The target is a protein from Candidatus Woesearchaeota predicted to contain a PolB-like 3'-5' exonuclease domain, and the sequence here may cover just one domain. Its binding site combines acidic strand residues, hydrophobic and charged helix surfaces, and neighbouring loops.

Target sequence: MYLILDIETAPLESLNSEGKPEDALSPITGRVIAIGMRWRDEERIIMDPNEKKMLSEFWSELRAFSNSYPNFRLVGFNVIDFDMYFLINRSLHHNVKILRLGRNSFLDLREHVTLFRPYRKGGSLIDYARLIGVEGKYEAIEGRQIPGLWKEGRIEDIRAYLSSDLRITQVLLEQCIGIGLIET

Starting minibinder, 70 residues: MDVFERMIALIEDPDEREELLGIYKRARKNGEDDMSILKGFYIYADRYDNDKITDLADDAYDELLEEAAR

In silico complex, binder last:
């Protein structure tokens, strides 16, 4: 079973007028504002003003998923270096119990499409969407706009963007499996 | 100017340039090595849907590899 994971982040509210878009990219200066999960034809997006509550909910659901699918793979694009790193460090900040996964439970699509090259040359998720001909990137907004949309309370736009990235990531995974780059 | 300062200078959008400069300056203040800085730029490019930054980061990486081979 493959569980697709992607998150959205924004600068901490304590940075208010001084919060910059790049502050969203570190768990020291940013928070998680949305957690997206997709498997088969199911989708789960967690959004809550209370970061501690949303993190607790995520880990509880991941634990339940792990019990249902003991050999699952957690799949994403930069998922180790960004998404899981961010989730773990925000959970440390809030003293939220995590589910620790071994390295073999992760499947970082970027690592696979770059053939694990040390210098990690390769495109972004949108480059790979173009490469495989996937239509459906949420074109109403770009990723760098997410912190601003959060500040404006535009929750449904953020949800739609995250849902689009989950679907794109799943299609990329399916194509990687289909050509034999990733073994089932 | 180091390779990353030269790369950042090539960014046309002033908001993007300021954002990458902020990432770079914080990384240098924290004593991060060249590969960690480069990884931060790749994460920025991916999260913010900006393949032009990916291309510039690739050029900076190639320059670092050439310097290391001398």
């Amino acid at each position: 079973m493959y569980l697709i994971l992607d998150i959205e982040t924004a600068p901490l509210e304590s940075l208010n007028s001084e919060g910059k878009p790049e502050d969203a990219l570190s768990p020291i200066t940013g928070r998680v504002i949305a957690i997206g999960m997709r498997w088969r034809d199911e989708e789960r997006i967690i959004m809550d003003p209370n970061e501690k509550k949303m993190l607790s909910e995520f880990w509880s659901e991941l634990r339940a998923f792990s019990n249902s699918y003991p050999n699952f793979r957690l799949v994403g694009f930069n998922v180790i270096d960004f998404d899981m790193y961010f989730l773990i460090n925000r959970s440390l900040h809030h003293n939220v119990k995590i589910l620790r996964l071994g390295r073999n439970s992760f499947l970082d699509l970027r690592e696979h499409v770059t053939l694990f090259r040390p210098y990690r040359k390769g495109g972004s998720l949108i480059d790979y969407a173009r490469l495989i001909g996937v239509e459906g990137k949420y074109e109403a907004i770009e990723g760098r706009q997410i912190p601003g949309l959060w500040k404006e309370g535009r929750i449904e736009d953020i949800r739609a963007y995250l849902s689009s990235d989950l679907r794109i990531t799943q299609v990329l995974l399916e194509q990687c499996i289909g050509i034999g780059l990733i073994e089932t | 100017m180091d390779v990353f300062e030269r790369m950042i200078a090539l960014i046309e959008d002033p908001d993007e340039r300021e954002e990458l400069l902020g990432i770079y300056k914080r990384a240098r203040k924290n004593g991060e090595d060249d590969m960690s800085i480069l990884k931060g730029f790749y994460i920025y490019a991916d999260r913010y849907d900006n393949d032009k930054i990916t291309d510039l980061a690739d050029d900076a990486y190639d320059e670092l590899l050439e310097e290391a081979a001398r």

Every structure and binding outcome here is computed, and nothing has been measured. Each step mutates the binder and compares it with the reference, the best design so far, which is initially the starting sequence.

## Step 1: Y42H, D46A, Y48H

Does the variant with Y42H, D46A and Y48H outperform the reference at binding? No, it is predicted to underperform badly. All sit in binder helix 3. Y42 only grazes the target, but D46 hydrogen-bonds to target N78 and the L125 backbone, while Y48 rests against target P21, L25, G143 and R144. No reliable complex emerges, and we cannot single out one mutation.

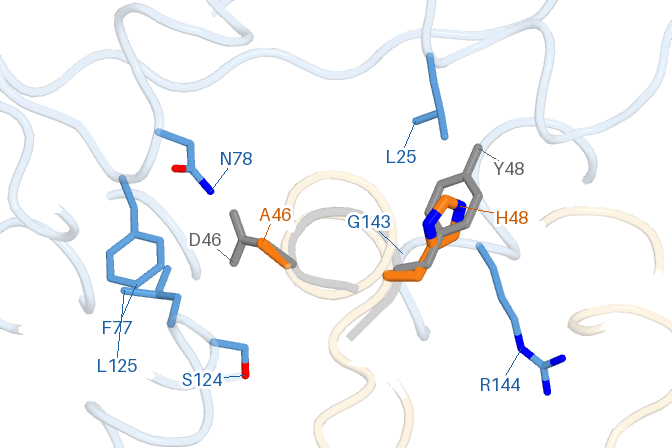
Y48H and D46A near target L25, N78, L125 and R144, with old side chains gray, new ones orange and target residues blue. In every panel, a dashed line is a polar contact in that particular model; some don't hold up in repeat predictions, and the text doesn't count them.

## Step 2: R47Y

Does R47Y make the association less stable? Yes, far less stable in the prediction. Binder R47 forms salt bridges with target D6, E8 and D83, hydrogen-bonds to the I7 backbone, and lies against L25 and F82. A neutral, rigid ring probably suits this acidic pocket poorly, and the model finds no convincing placement.

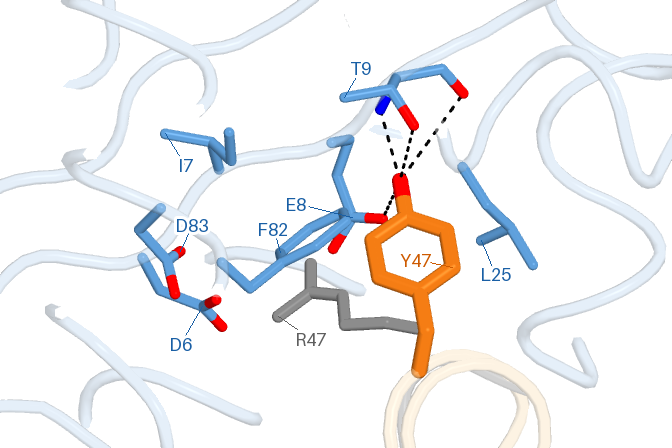
R47Y with target D6, I7, E8 and D83.

## Step 3: D46P

How does D46P affect the bound state? It is predicted to be strongly destabilised. Proline cannot reproduce the aspartate's hydrogen bonds to target N78 and L125. It also lacks a backbone NH and may distort binder helix 3, though the pose is too uncertain to show this.

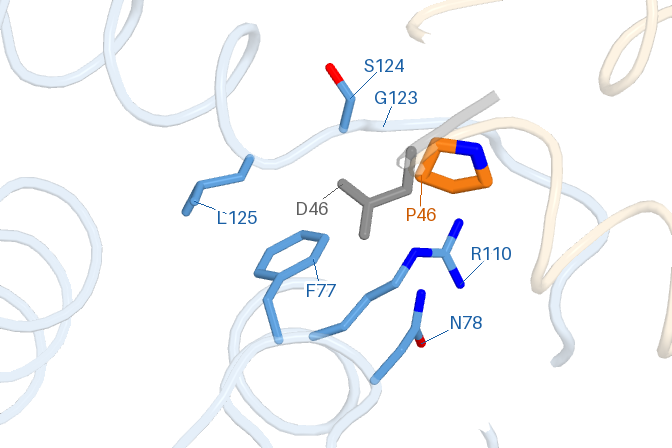
D46P with target F77, N78 and L125.

## Step 4: I23V, D49N

Do I23V and D49N together improve binding? No, variant and reference are predicted to perform alike. In binder helix 2, valine touches target E22 just as isoleucine does. In the loop after helix 3, N49 keeps the hydrogen bond to target Y161 but loses the links to K137 and the G143 backbone, which therefore seem dispensable. The reference stays.

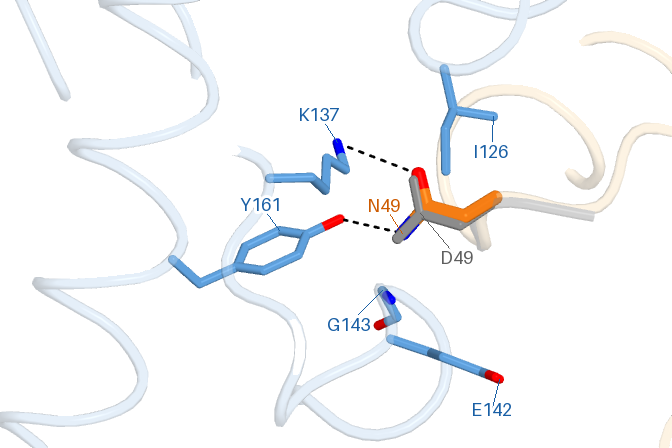
D49N with target K137, G143 and Y161.

## Step 5: D46N, R47N

Do D46N and R47N loosen the association? Yes, it is predicted to become less stable. Asparagine resembles the binder's aspartate at 46, but at 47 it has neither the charge nor the reach to pair with target D6, E8 and D83. That is the likelier cause, although the mutations come together and give no dependable pose.

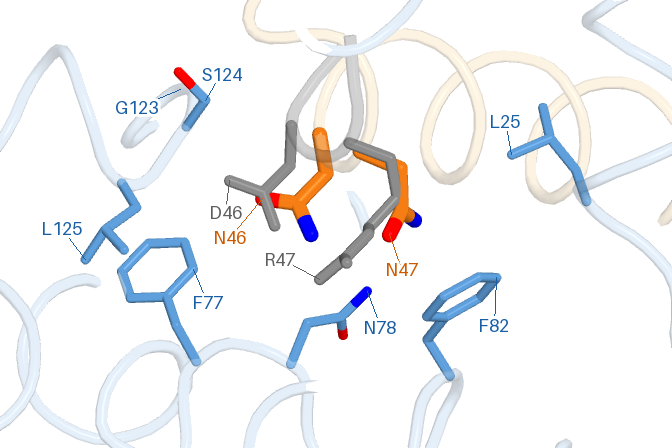
R47N and D46N with target L25, N78, F82 and L125.

## Step 6: Y42F, I43Y

What do Y42F and I43Y do to the bound state? The modelled state is greatly destabilised. Y42F removes only a hydroxyl from a marginal binder residue, whereas I43Y puts a large ring where isoleucine meets target F82. Crowding is plausible, but without a settled pose or separate mutations it remains a guess.

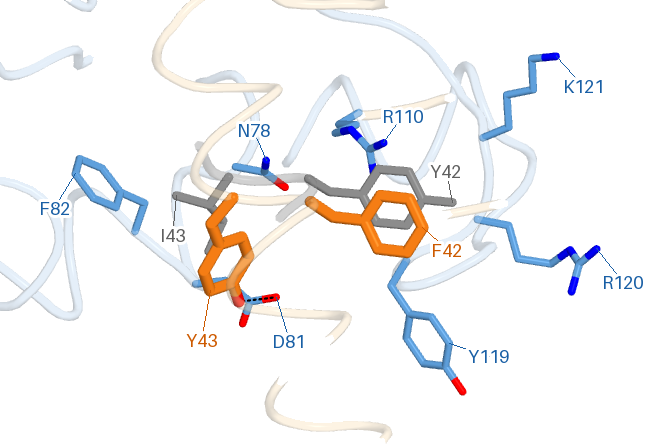
I43Y and Y42F with target D81, F82 and R110.

## Step 7: K39H

Does the K39H variant bind better than the reference? No, they are predicted to perform alike. Binder K39, in helix 3, forms a salt bridge with target D81. Histidine gives this up but stays in contact, suggesting that the charge matters little here. The mutation is not kept.

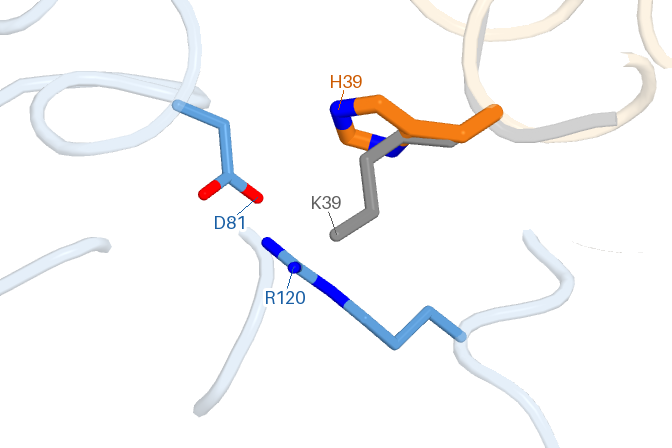
K39H with target D81 and R120.

## Step 8: Y44D

Is the association less stable with Y44D? Yes, the prediction makes it much less stable. Binder Y44, in helix 3, leans on target L25. Aspartate offers a short, charged side chain to that hydrophobic surface, which may explain why no credible complex forms.

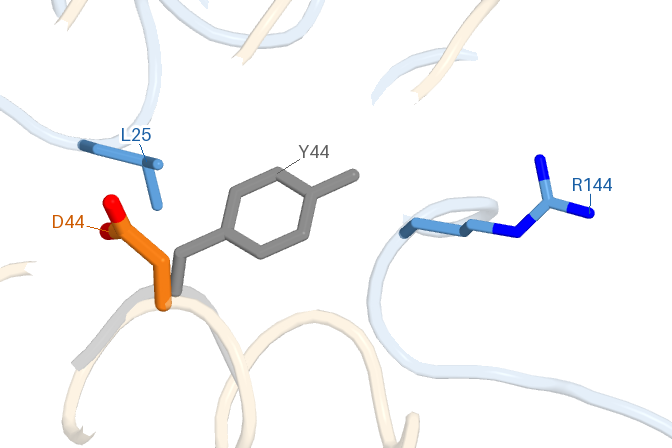
Y44D with target L25 and R144.

## Step 9: D46M, R47W

How would you describe the effect of D46M and R47W on the bound state? It is predicted to be severely destabilised. The binder gives up polar groups facing target N78 and the acidic pocket, and its placement becomes uncertain. Tryptophan probably repeats the trouble seen with tyrosine at 47, so we learn little about methionine at 46.

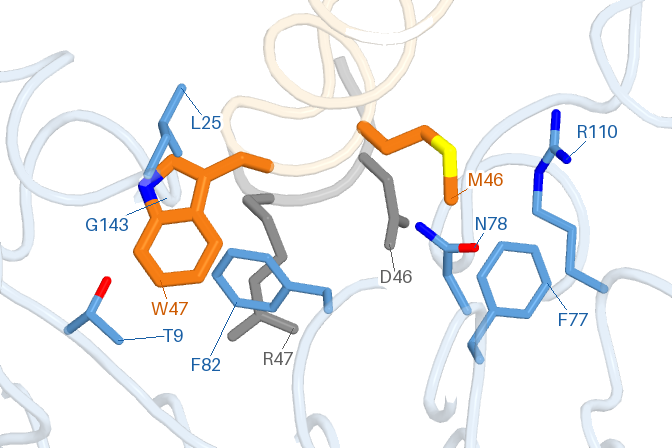
R47W and D46M with target L25, F77, N78 and F82.

## Step 10: R47E

Does R47E give a better binder than the reference? No, it is predicted to underperform. Glutamate still lies against target L25 and F82, but the salt bridges and the I7 hydrogen bond vanish, and its negative charge sits near D6 and D83. The loss is smaller than with tyrosine, perhaps because a flexible chain still fits.

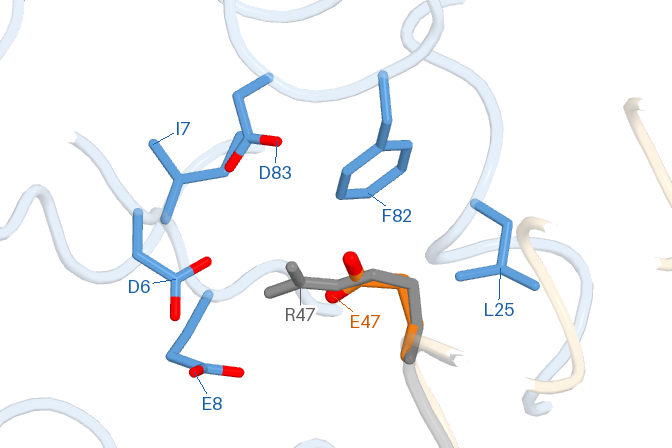
R47E with target D6, E8, L25, F82 and D83.

## Step 11: G22N

Does G22N weaken the association? No, it is predicted to become more stable. Binder G22, in helix 2, has no side chain and scarcely reaches target E22. Asparagine rests against that glutamate and hydrogen-bonds to it, probably helping by supplying a donor for the carboxylate. G22N joins the reference.

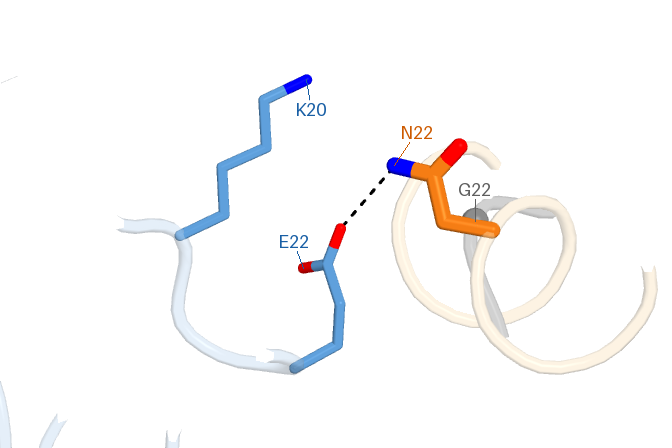
G22N with target K20 and E22.

## Step 12: E19V, L38H, A45N

What is the impact of E19V, L38H and A45N on the bound state? It is predicted to be heavily destabilised. Valine removes the salt bridge from binder E19, in helix 2, to target R144. In helix 3, L38 and A45 have little or no target contact, so polar replacements might disturb the binder's own fold. No trustworthy pose is available to settle the cause.

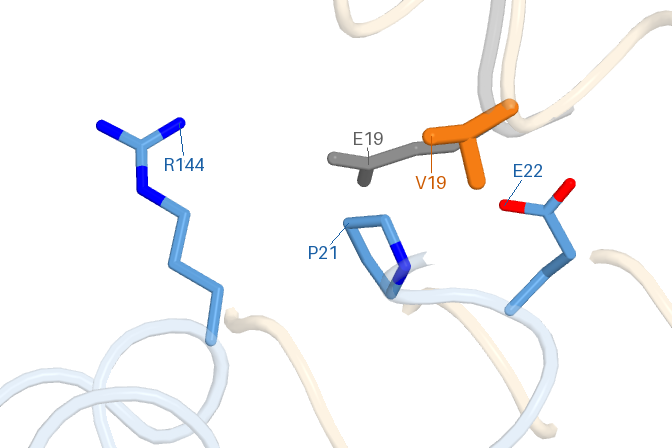
E19V with target P21, E22 and R144.

## Step 13: D46I

Does the D46I variant outperform the reference? Yes, it is predicted to bind better. Isoleucine gives up the hydrogen bond to the target L125 backbone and nestles against F77, N78 and R110, while binder D49 shifts its hydrogen bonding from target G143 and Y161 to S124. Nonpolar packing seems to outweigh the lost bond. The earlier replacements do not contradict this, since each was either proline or accompanied by other mutations. D46I is carried forward.

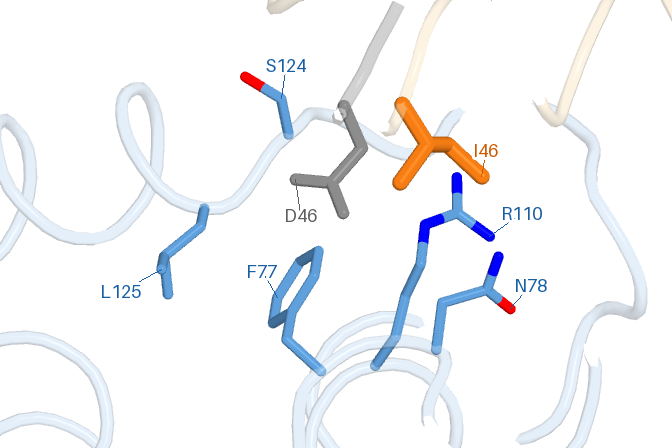
D46I with target F77, N78, R110 and L125.

## Step 14: D15R

Does D15R make the association less stable? No, predicted stability is about the same. Binder D15, in helix 2, only brushes target R144. Arginine brings a like charge close to it, apparently at little cost on this edge of the interface. The reference is unchanged.

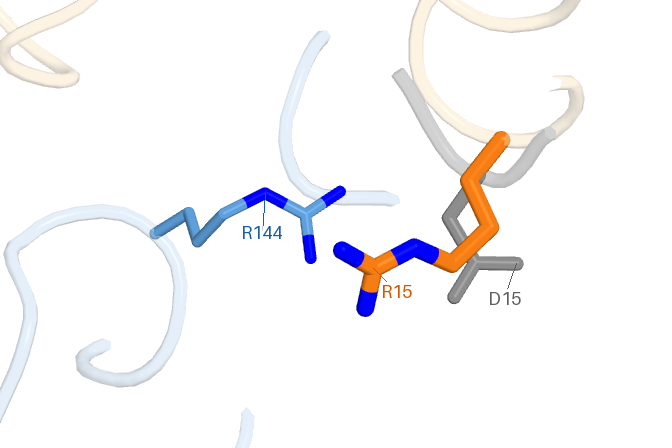
D15R with target R144.

## Step 15: E19S, K39H

How does the bound state respond to E19S and K39H? It is predicted to be stabilised. Binder S19 hydrogen-bonds to target E22, where glutamate had set like charges side by side. Target R144 loses its salt bridge to E19 but gains one from binder D13. Binder H39 adds hydrogen bonds to target D81 and Y119. K39H alone made little difference on an earlier reference, which hints at E19S without isolating it. Both are kept.

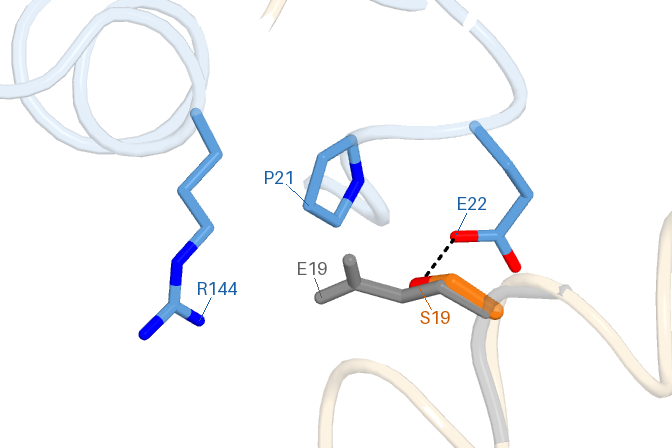
E19S with target P21, E22 and R144.

## Step 16: Y44M, Y48A

Does the variant with Y44M and Y48A bind better? No, it is predicted to fall far behind. Binder M44 still touches target L25. A48, however, retains only target R144, losing the packing against P21, L25 and G143 and the hydrogen bond to the P21 backbone. The contacts implicate the missing ring at 48, though methionine may contribute.

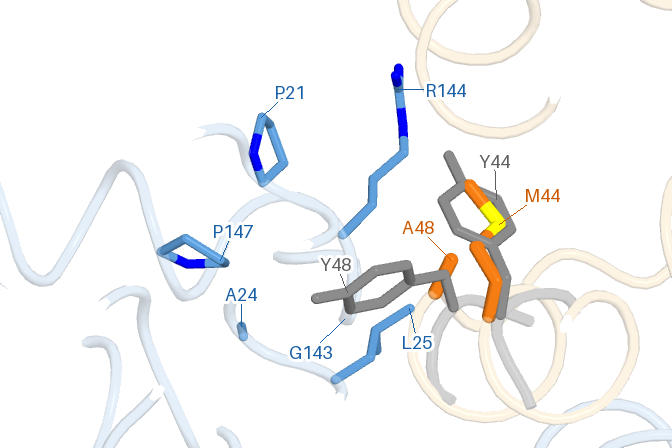
Y48A and Y44M with target P21, L25, G143 and R144.

## Step 17: R47K

Does R47K destabilise the association? No, its computed stability hardly changes. Binder K47 pairs with target E8, whereas arginine in this reference pairs with D6 and D83. It preserves the I7 backbone hydrogen bond and the contact with L25 and F82. Either long, positive side chain seems to serve, and the reference keeps arginine.

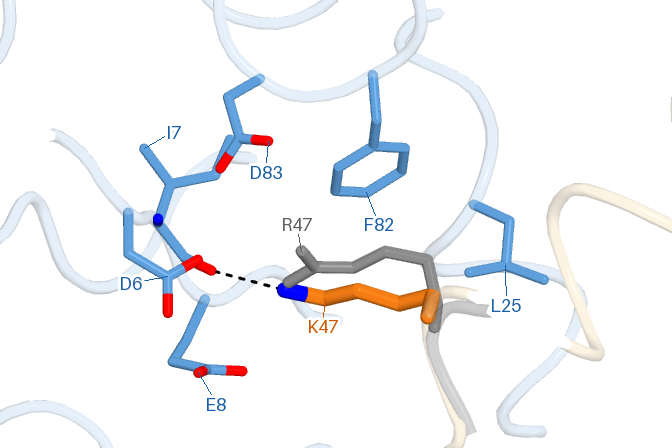
R47K with target D6, I7, E8 and D83.

## Step 18: R47K, D51S, Y61H

What happens to the bound state with R47K, D51S and Y61H? It is predicted to be stabilised. Binder K47 again pairs with target E8. In helix 4, D51S replaces a like-charge encounter with target D127 by a hydrogen bond, and H61 rests on target Y119, whereas tyrosine rested on R120. Since R47K alone changes little, the gain probably involves one or both helix 4 mutations. All three are kept.

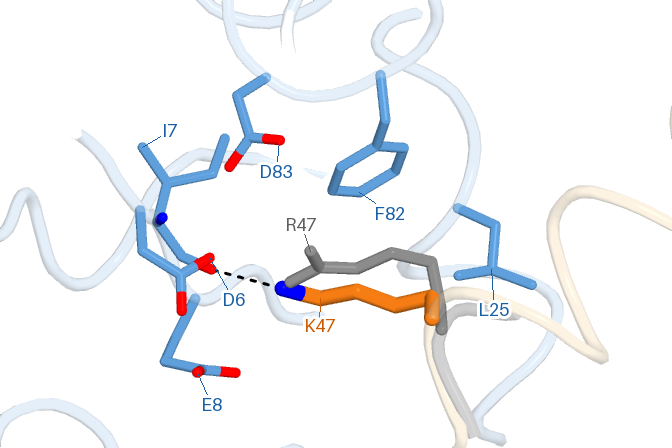
R47K with target D6, I7, E8, L25 and F82.

## What the target wants

The best design carries E19S, G22N, K39H, D46I, R47K, D51S and Y61H. It is predicted to bind far better than the start, with a confidently modelled interface.

Final sequence: MDVFERMIALIEDPDERESLLNIYKRARKNGEDDMSILHGFYIYAIKYDNSKITDLADDAHDELLEEAAR

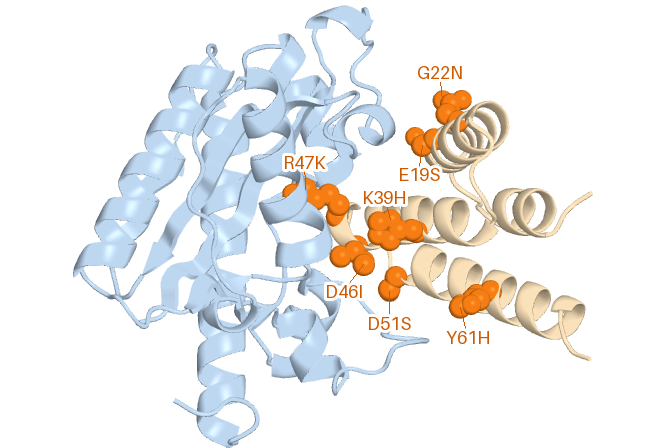
The final complex, with the target pale blue, the binder pale orange and side chains that differ from the start as orange spheres.

The predictions favor an interface built around binder helix 3. Position 47 needs arginine or lysine to reach the target's acidic D6, E8 and D83 pocket while lying along L25 and F82. Position 46 favors isoleucine against target F77, N78 and R110. Binder I43, Y44 and Y48 cover the hydrophobic surface around target L25 and are best retained, although the evidence for 43 and 48 comes from combined mutations.

Around this core, the predictions favor neutral hydrogen-bonding side chains facing target carboxylates: binder N22 and S19 at target E22, H39 at D81, and S51 at D127. Of these, only N22 shows a gain by itself. Binder positions 15, 23 and 49 appear to tolerate the changes tried.

The predictions argue against an aromatic or acidic residue at binder position 47, proline at 46 and aspartate at 44, and, less directly, against enlarging 43 or shrinking 48.